Biochemist: The target is an ASCH domain-containing protein from Actinomycetes: MASRPSHLATTPRSRDMPIYKQYYDLIANGSKTVEVRVAYSSMLRIKAGDRIRFTCRAESTLTQVKRVARYGTFDEMFDHESAAAINPTVTAEEQLRAIRDIFPAEKEALGVLAIEVAKVDAP

The starting antibody Fv, numbered sequentially along each chain, is: VH: QVQLVQSGAEVKKPGSSVKVSCKASGYTEGFGIFHWVRQAPGQGLEWMGVIDLEDDETDYNQRFKGRVTITADESTSTAYMELSSLRSEDTAVYYCARGDGNRWSLEYWGQGTLVTVSS VL: DIVMTQTPLSLSVTPGQPASISCRSSRSLLNRGGNYKLHWYLQKPGQSPQLLIYKASNRFIGVPDRFSGSGSGTDFTLKISRVEAEDVGVYYCSQSVVVNITFGQGTKLEIK

The two are predicted to dock like this:
Amino acid sequence: MASRPSHLATTPRSRDMPIYKQYYDLIANGSKTVEVRVAYSSMLRIKAGDRIRFTCRAESTLTQVKRVARYGTFDEMFDHESAAAINPTVTAEEQLRAIRDIFPAEKEALGVLAIEVAKVDAP
Amino acid sequence: QVQLVQSGAEVKKPGSSVKVSCKASGYTEGFGIFHWVRQAPGQGLEWMGVIDLEDDETDYNQRFKGRVTITADESTSTAYMELSSLRSEDTAVYYCARGDGNRWSLEYWGQGTLVTVSS
Amino acid sequence: DIVMTQTPLSLSVTPGQPASISCRSSRSLLNRGGNYKLHWYLQKPGQSPQLLIYKASNRFIGVPDRFSGSGSGTDFTLKISRVEAEDVGVYYCSQSVVVNITFGQGTKLEIK
């Protein structure tokens, strides 16, 4: 155990994040630049400067976090974030309906994170 | 084409633990959400908990009060359910079930694993 | 927890006759996406449960069209227009509108 981030120096964090094929392809081709997550405690640790390797089956795309924004609801998020940056293939209204069909209300009540990412070259 | 194959039947003594595995195969887009459901002999279905592999989050039926731990290994497409402090009333068939992508429905089910708890 | 109540608990049907199973929930199963998160499962003797109907009225792939689901709010019905021998087993309704998924008690369908 050579060092701890909370002690003297901050090391950019890196994590793998599995994602469904349709969204993976959009990140990999660069048309999706904002990832949306429920604000679980594990997700709240993501900070600008961190790296996220999005994975799908045997494929991966390395990105760097540019910005993290937190909202109280998905409605509020879509008032402030570009729906096209999240998913350029559907409208904000279509995205909101799909998200709320997936997540029970108590999950949305935890809050919503918009994570802006940019692709980086591997390694 | 999705298949869920579970580990074999087990006989356990009260107070011990059991860990059941569930391996997914076939063409599933990305990854999945694995549920665990049990059925005592002659009884109905009881949901135990879930793991979502997208964010590695779990949720549990509070009736089990920390006796259940659900984990997964993405590299092997395998989910695990561990039930500790076993009692005779934990004798049941334990099923894993997988919802499609972003949905919380139980579309595909494993064959079940009989766990017998007896002294 | 959302309580799911099925009626009847058992049903004996002559082949070719219709069957109807009711499921009542302790609160509305309408989610914020506009769907009723009510599902029907069949467990044939000696087998794992299998999905029949999802979101109140949608038949899962491979399910014969003699099975249909209907209902809204707290009251839901599974109908089999003409019962066949392969339909024997225990039918369960289930809700997924909240995290803690719950099932009805089951309805055993028999052929006489």

Structural biologist: Every structure and binding effect we discuss is computed, not measured.

Biochemist: The first trial changes heavy-chain tyrosine 27 to arginine and glutamate 29 to aspartate, plus light-chain asparagine 31 to aspartate and valine 97 to leucine. The originals touch target Arg57, Lys21, Asp101 and, faintly, Pro104, respectively. Does the variant bind more tightly?

Structural biologist: No; predicted binding is far weaker, with no reliable pose. Arginine near target Arg57 and aspartate near target Asp101 could both cause repulsion, but neither edit is isolated.

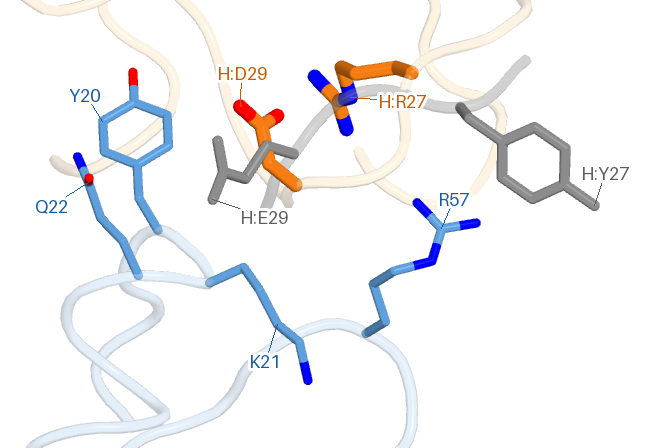
Heavy-chain glutamate 29 to aspartate and tyrosine 27 to arginine, with old side chains gray, new ones orange, and target residues including Lys21 and Arg57 blue. Each close-up shows one of several predicted models, with close polar atoms joined by dashes; the text counts only contacts that most of the models share.

Biochemist: Light-chain Val98 grazes target Pro104 and Glu106. Gain, loss or no change from valine 98 to proline?

Structural biologist: A predicted loss. The pose is uncertain, but proline may distort the backbone beside light-chain Val99, which hydrogen-bonds to target Glu106.

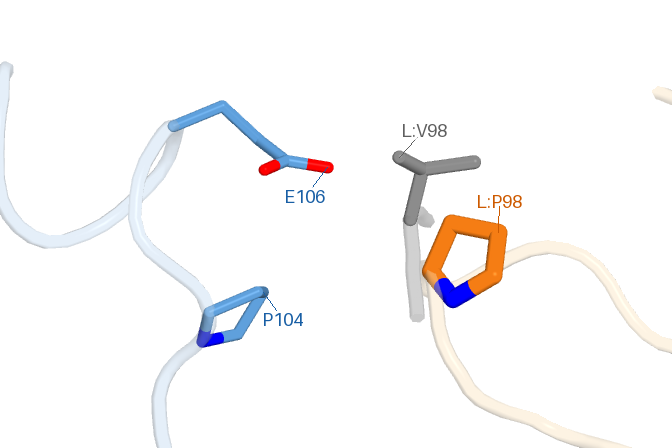
Light-chain valine 98 to proline, with target Pro104 and Glu106.

Biochemist: Next come heavy-chain phenylalanine 31 to tyrosine, glutamate 54 to serine and aspartate 59 to asparagine, with light-chain valine 99 to alanine. The phenylalanine lies against target Pro18 through Tyr20, the acids pair with target Arg37 and Lys107, and the valine meets target Pro104, Glu106 and Lys107. A weaker or stronger partner?

Structural biologist: Weaker, the prediction suggests. No dependable pose emerges, though removing two salt bridges is a plausible cost.

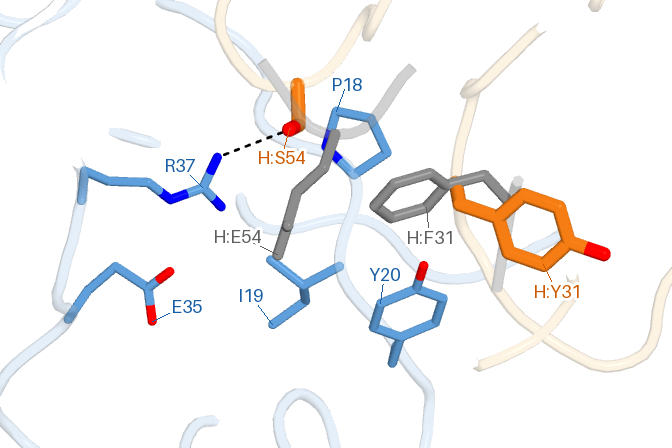
Heavy-chain glutamate 54 to serine and phenylalanine 31 to tyrosine, with target Tyr20 and Arg37.

Biochemist: Take heavy-chain tyrosine 27 to asparagine and light-chain asparagine 35 to valine. The tyrosine rests on target Arg57, and the original asparagine hydrogen-bonds to target Asp101. Does this bind more tightly or loosely than the incumbent, still the starting design?

Structural biologist: More loosely, as modelled. The new contacts are unresolved, but valine's side chain cannot supply that hydrogen bond, which may contribute.

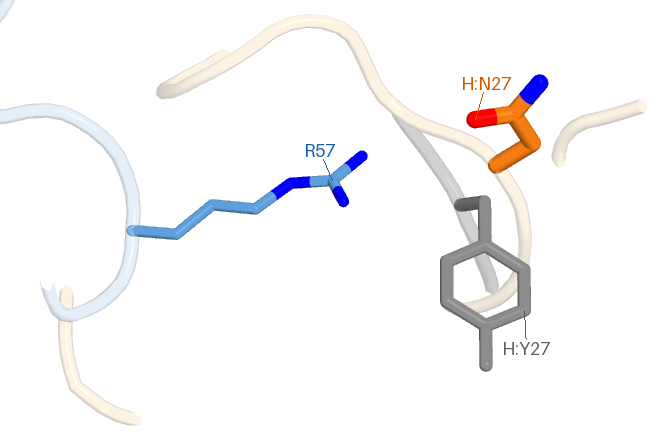
Heavy-chain tyrosine 27 to asparagine, with target Arg57.

Biochemist: Light-chain Arg32 pairs with target Glu108 and lies against target Arg100 and Ala105. Is changing arginine 32 to lysine, along with light-chain asparagine 35 to threonine beside target Asp101, expected to increase affinity?

Structural biologist: No; a decrease is expected. Both replacements are shorter and might miss their partners, though there is no trustworthy pose to check.

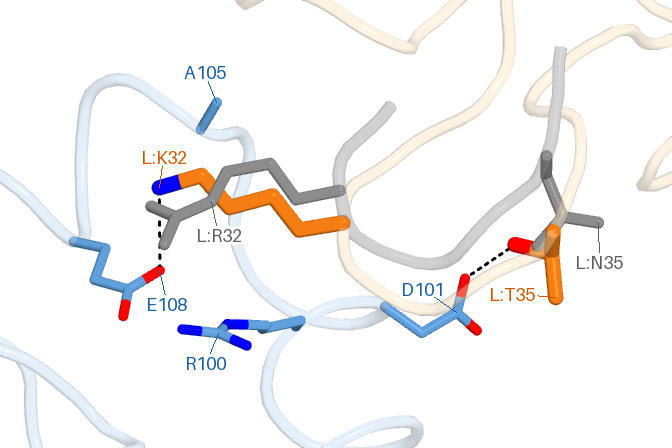
Light-chain arginine 32 to lysine and asparagine 35 to threonine, with target Asp101 and Glu108.

Biochemist: Heavy-chain Gly101 just brushes target Tyr20. Would glycine 101 to tyrosine help or hurt?

Structural biologist: Neither, really, in the prediction, so the incumbent stays. The tyrosine contacts target Tyr20 and Ile102 and makes a backbone hydrogen bond to the former. Heavy-chain Glu29 loses target Lys21, perhaps offsetting that.

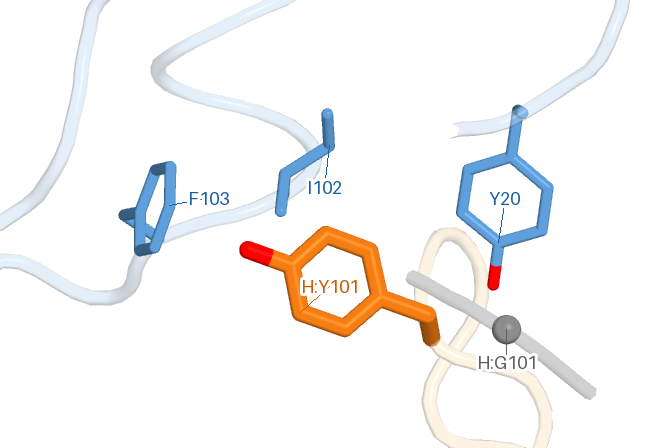
Heavy-chain glycine 101 to tyrosine, with target Tyr20 and Ile102 and the old binder overlaid on the new pose.

Biochemist: Now heavy-chain phenylalanine 31 to tyrosine, glycine 101 to arginine and asparagine 102 to tyrosine, all near target Tyr20, join light-chain arginine 32 to threonine, beside target Glu108. Is binding tighter?

Structural biologist: No; computed binding is much weaker, without a settled pose. Losing the salt bridge to target Glu108 or crowding target Tyr20 could contribute.

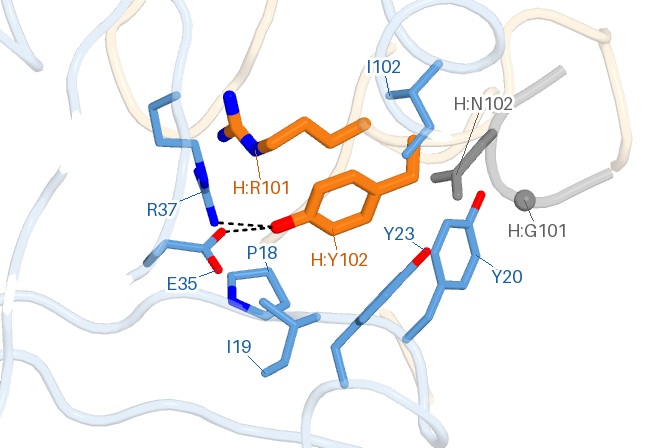
Heavy-chain asparagine 102 to tyrosine and glycine 101 to arginine, with target Tyr20 and Ile102.

Biochemist: Heavy-chain glycine 30 to serine and glycine 101 to glutamate alter residues skimming target Tyr20. Light-chain arginine 32 to lysine and asparagine 35 to glycine alter partners of target Glu108 and Asp101. Together, gain, loss or no change?

Structural biologist: A large predicted loss. The geometry is uncertain, but disturbing those light-chain polar contacts is again a possible cause.

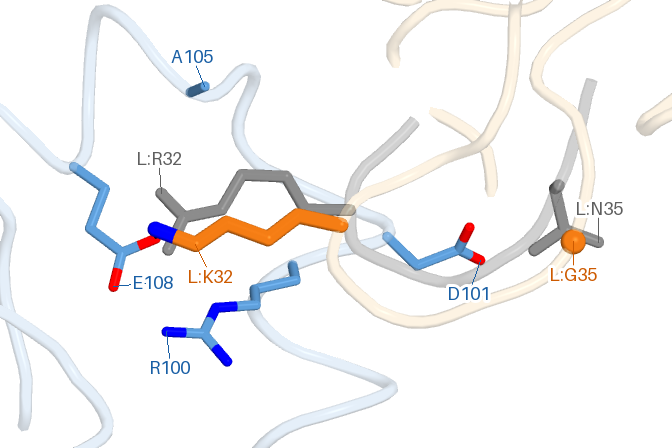
Light-chain arginine 32 to lysine and asparagine 35 to glycine, with target Asp101 and Glu108.

Biochemist: Consider heavy-chain tyrosine 27 to arginine, at target Arg57, and phenylalanine 31 to tryptophan, at target Pro18 through Tyr20. Add light-chain asparagine 31 to valine and lysine 37 to arginine, both replacing partners of target Asp101. Weaker or stronger?

Structural biologist: Far weaker, it appears from the prediction. No clear pose results, so disrupted bonding around target Asp101 is only one candidate explanation.

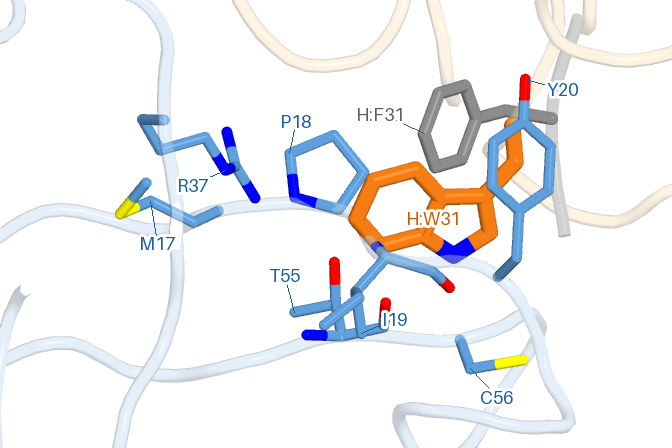
Heavy-chain phenylalanine 31 to tryptophan, overlaid on the earlier pose, with target Pro18, Ile19 and Tyr20.

Biochemist: Heavy-chain Asp55 rests on target Tyr40, and heavy-chain Trp104 grazes target Ile102. With aspartate 55 to glutamate and tryptophan 104 to arginine, is binding tighter or looser?

Structural biologist: Tighter, as predicted, and this becomes the incumbent. Heavy-chain Glu55 keeps target Tyr40, reaches target Phe103 and forms a salt bridge with target Arg37. Heavy-chain Arg104 makes only glancing contacts, and heavy-chain Glu29 loses target Lys21. Glutamate's extra reach may help, but the edits are not separated.

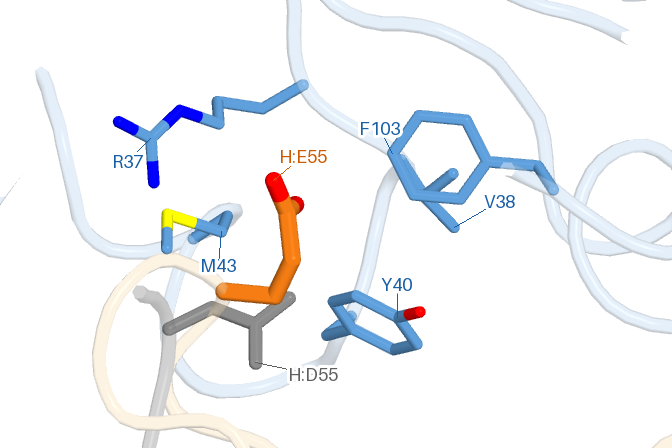
Heavy-chain aspartate 55 to glutamate, with target Arg37, Tyr40 and Phe103.

Biochemist: Heavy-chain Asp56 contacts target Ser42 and makes a backbone hydrogen bond to it. Should aspartate 56 to histidine increase affinity?

Structural biologist: No; essentially no change is expected, and the edit is dropped. Histidine leans on target Met43 instead, apparently an even trade.

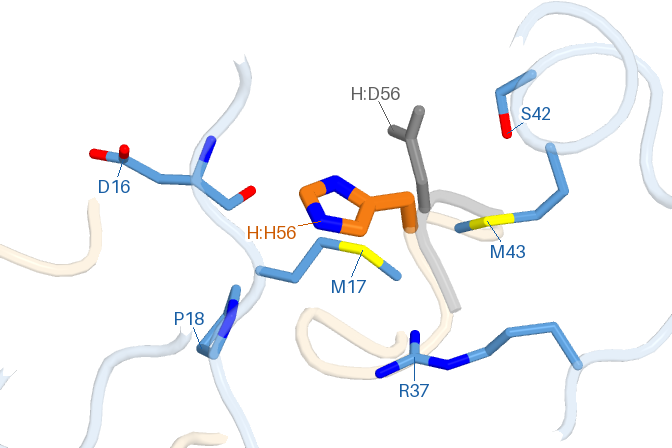
Heavy-chain aspartate 56 to histidine, with target Ser42 and Met43.

Biochemist: Heavy-chain Glu54 now lies against target Pro18, Ile19 and Tyr20, with a backbone hydrogen bond to target Arg37. Would glutamate 54 to isoleucine help or hurt?

Structural biologist: Help, by prediction, and it is carried forward. Isoleucine keeps the backbone bond and the packing against target Pro18 and Tyr20. The glutamate's original salt bridge to target Arg37 is already absent in the incumbent, so shedding its charge probably suits this nonpolar patch.

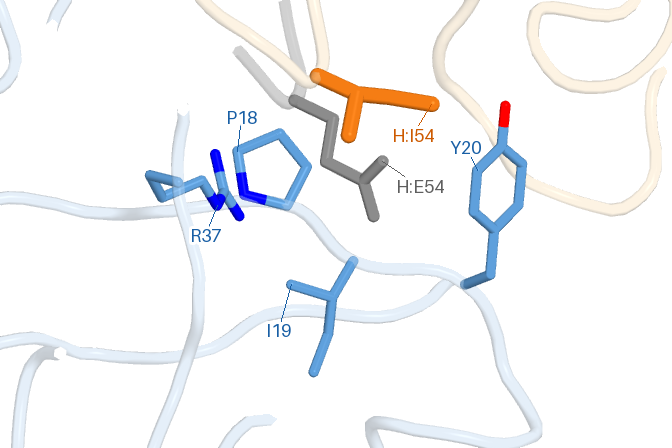
Heavy-chain glutamate 54 to isoleucine, with target Pro18, Tyr20 and Arg37.

Biochemist: Next are heavy-chain glycine 30 to valine, glycine 99 to methionine, glycine 101 to tyrosine and serine 105 to alanine. Of these, Gly101 brushes target Tyr20 and Ile102; the others lack steady contacts. Does this bind more tightly?

Structural biologist: Yes, it is predicted to, and all four enter the incumbent. Heavy-chain Val30 and Tyr101 meet target Tyr20, the tyrosine also reaching target Ile102, while the other two make no lasting contact. Heavy-chain Glu29 gains hydrogen bonds with target Lys21 and Arg57, although heavy-chain Phe31 loses target Tyr20 and light-chain Val99 loses target Pro104. The tyrosine edit alone is neutral in the starting design, so the gain probably depends on other edits.

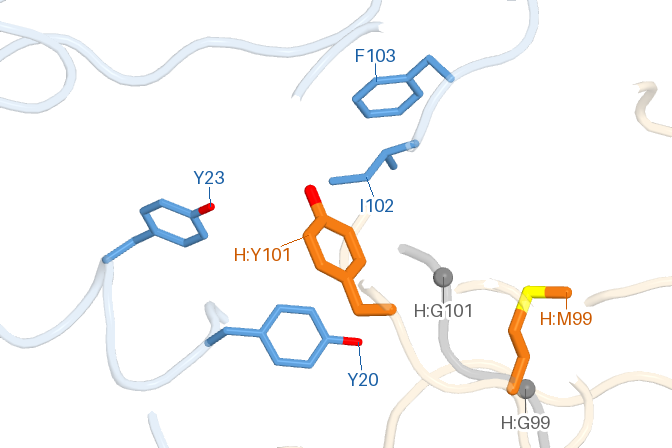
Heavy-chain glycine 101 to tyrosine and glycine 99 to methionine, with target Tyr20 and Ile102.

Biochemist: Heavy-chain threonine 28 to aspartate, isoleucine 54 to methionine and glutamate 57 to tryptophan come with light-chain arginine 32 to tyrosine. The threonine bonds to target Arg57, the isoleucine covers target Pro18 and Tyr20, and the charged residues pair with target Lys107 and Glu108. Gain, loss or no change?

Structural biologist: A large computed loss. The aspartate gains a salt bridge to target Arg57, the methionine adds target Ile19, and the tryptophan hydrogen-bonds to target Tyr40. But the two replaced charges no longer pair with target Lys107 and Glu108, which may outweigh those additions.

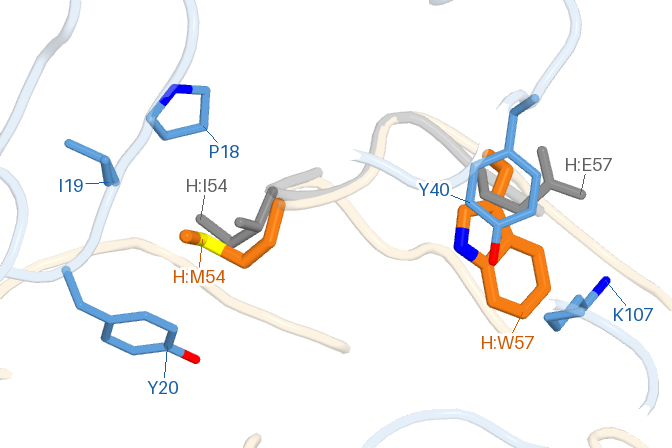
Heavy-chain isoleucine 54 to methionine and glutamate 57 to tryptophan, with target Tyr20, Tyr40 and Lys107.

Biochemist: Light-chain Tyr36 has no persistent target contact. Does tyrosine 36 to asparagine make a weaker or stronger partner?

Structural biologist: Apparently neither, as modelled, so the incumbent stands. Asparagine does not engage the target either, which likely explains it.

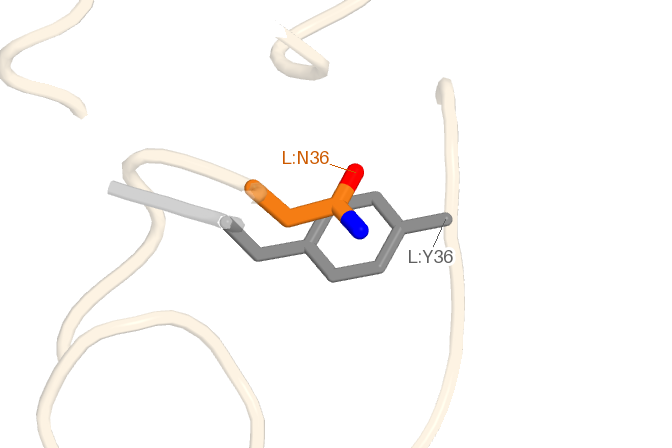
Light-chain tyrosine 36 to asparagine, with no target residue near enough to draw.

Biochemist: Light-chain Val97 grazes target Pro104. Is binding tighter or looser with valine 97 to leucine alone?

Structural biologist: Neither; predicted binding is about the same, and valine stays. Leucine also only skims that proline, so its extra carbon seems to add little.

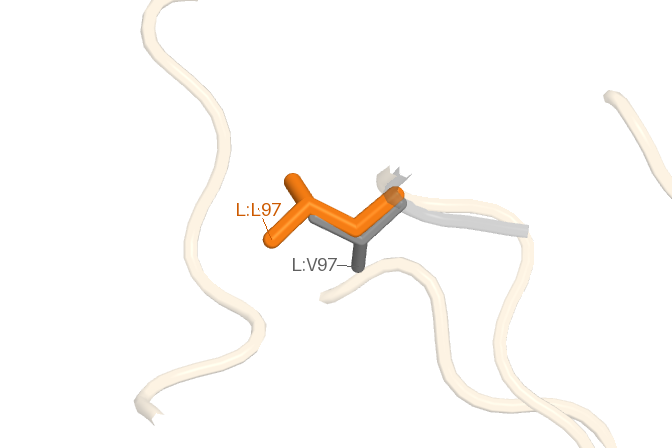
Light-chain valine 97 to leucine, with no target residue near enough to draw.

Biochemist: Take heavy-chain leucine 53 to glutamate, at the edge of target Pro18, with light-chain arginine 32 to tryptophan, glycine 33 to arginine and asparagine 35 to lysine. Those light-chain residues respectively pair with target Glu108, skim the helix around target Arg100, and bond to target Asp101. Is higher affinity expected?

Structural biologist: No; a decrease is expected. The glutamate meets target Pro18 and the tryptophan lies along the helix, but the new arginine sits against positively charged target Arg97. Target Glu108 loses its salt bridge, and target Asp101 loses bonds from light-chain positions 31, 35 and 37. Added packing probably cannot replace that network.

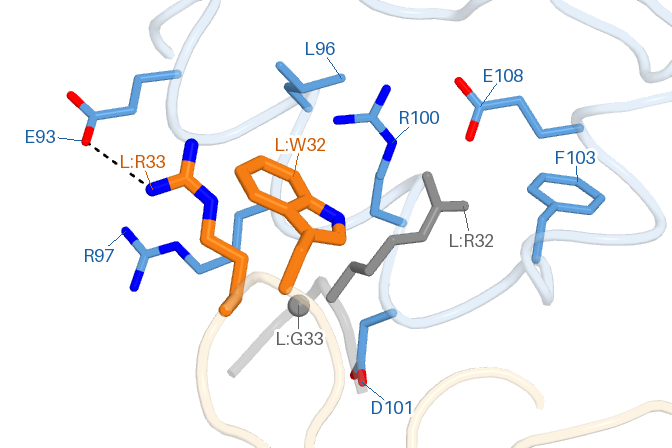
Light-chain arginine 32 to tryptophan and glycine 33 to arginine, with target Arg97, Asp101 and Glu108.

Biochemist: Which design is best overall?

Structural biologist: The incumbent carrying heavy-chain Val30, Ile54, Glu55, Met99, Tyr101, Arg104 and Ala105, with the light chain unchanged. It is predicted to bind far better than the start, with a confidently modelled interface: VH: QVQLVQSGAEVKKPGSSVKVSCKASGYTEVFGIFHWVRQAPGQGLEWMGVIDLIEDETDYNQRFKGRVTITADESTSTAYMELSSLRSEDTAVYYCARMDYNRRALEYWGQGTLVTVSS VL: DIVMTQTPLSLSVTPGQPASISCRSSRSLLNRGGNYKLHWYLQKPGQSPQLLIYKASNRFIGVPDRFSGSGSGTDFTLKISRVEAEDVGVYYCSQSVVVNITFGQGTKLEIK

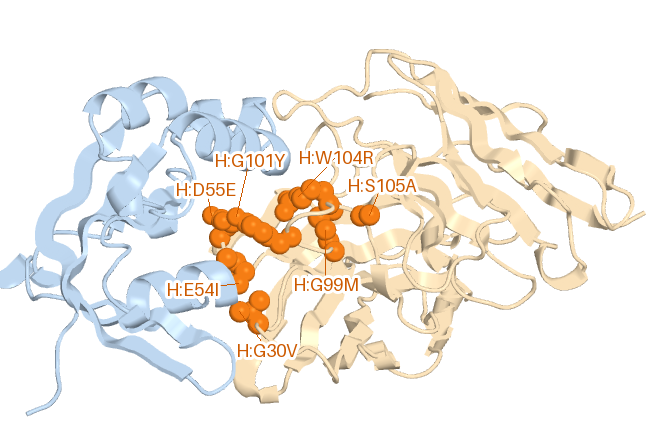
The final complex, with the target pale blue, the binder pale orange and side chains differing from the start as orange spheres.

Biochemist: What does this target want from a binder?

Structural biologist: The predictions favor nonpolar packing around target Pro18, Tyr20 and Ile102, supplied by heavy-chain Val30, Ile54 and Tyr101, with Arg104 of that chain also reaching target Ile102. Only the isoleucine edit shows a gain on its own. They favor heavy-chain Glu55 against target Tyr40 and Phe103, acids at heavy-chain 57 and 59 for target Lys107, and hydrogen bonds from heavy-chain Thr28 and Glu29 around target Lys21 and Arg57.

They also favor keeping light-chain Asn31, Asn35, Lys37 and Lys55 around target Asp101, light-chain Arg32 for target Glu108, and light-chain Val99 against target Glu106. They disfavor proline at light-chain 98 and, on the less direct evidence of combined edits, adding like charges near target residues or trading salt bridges for aromatic bulk.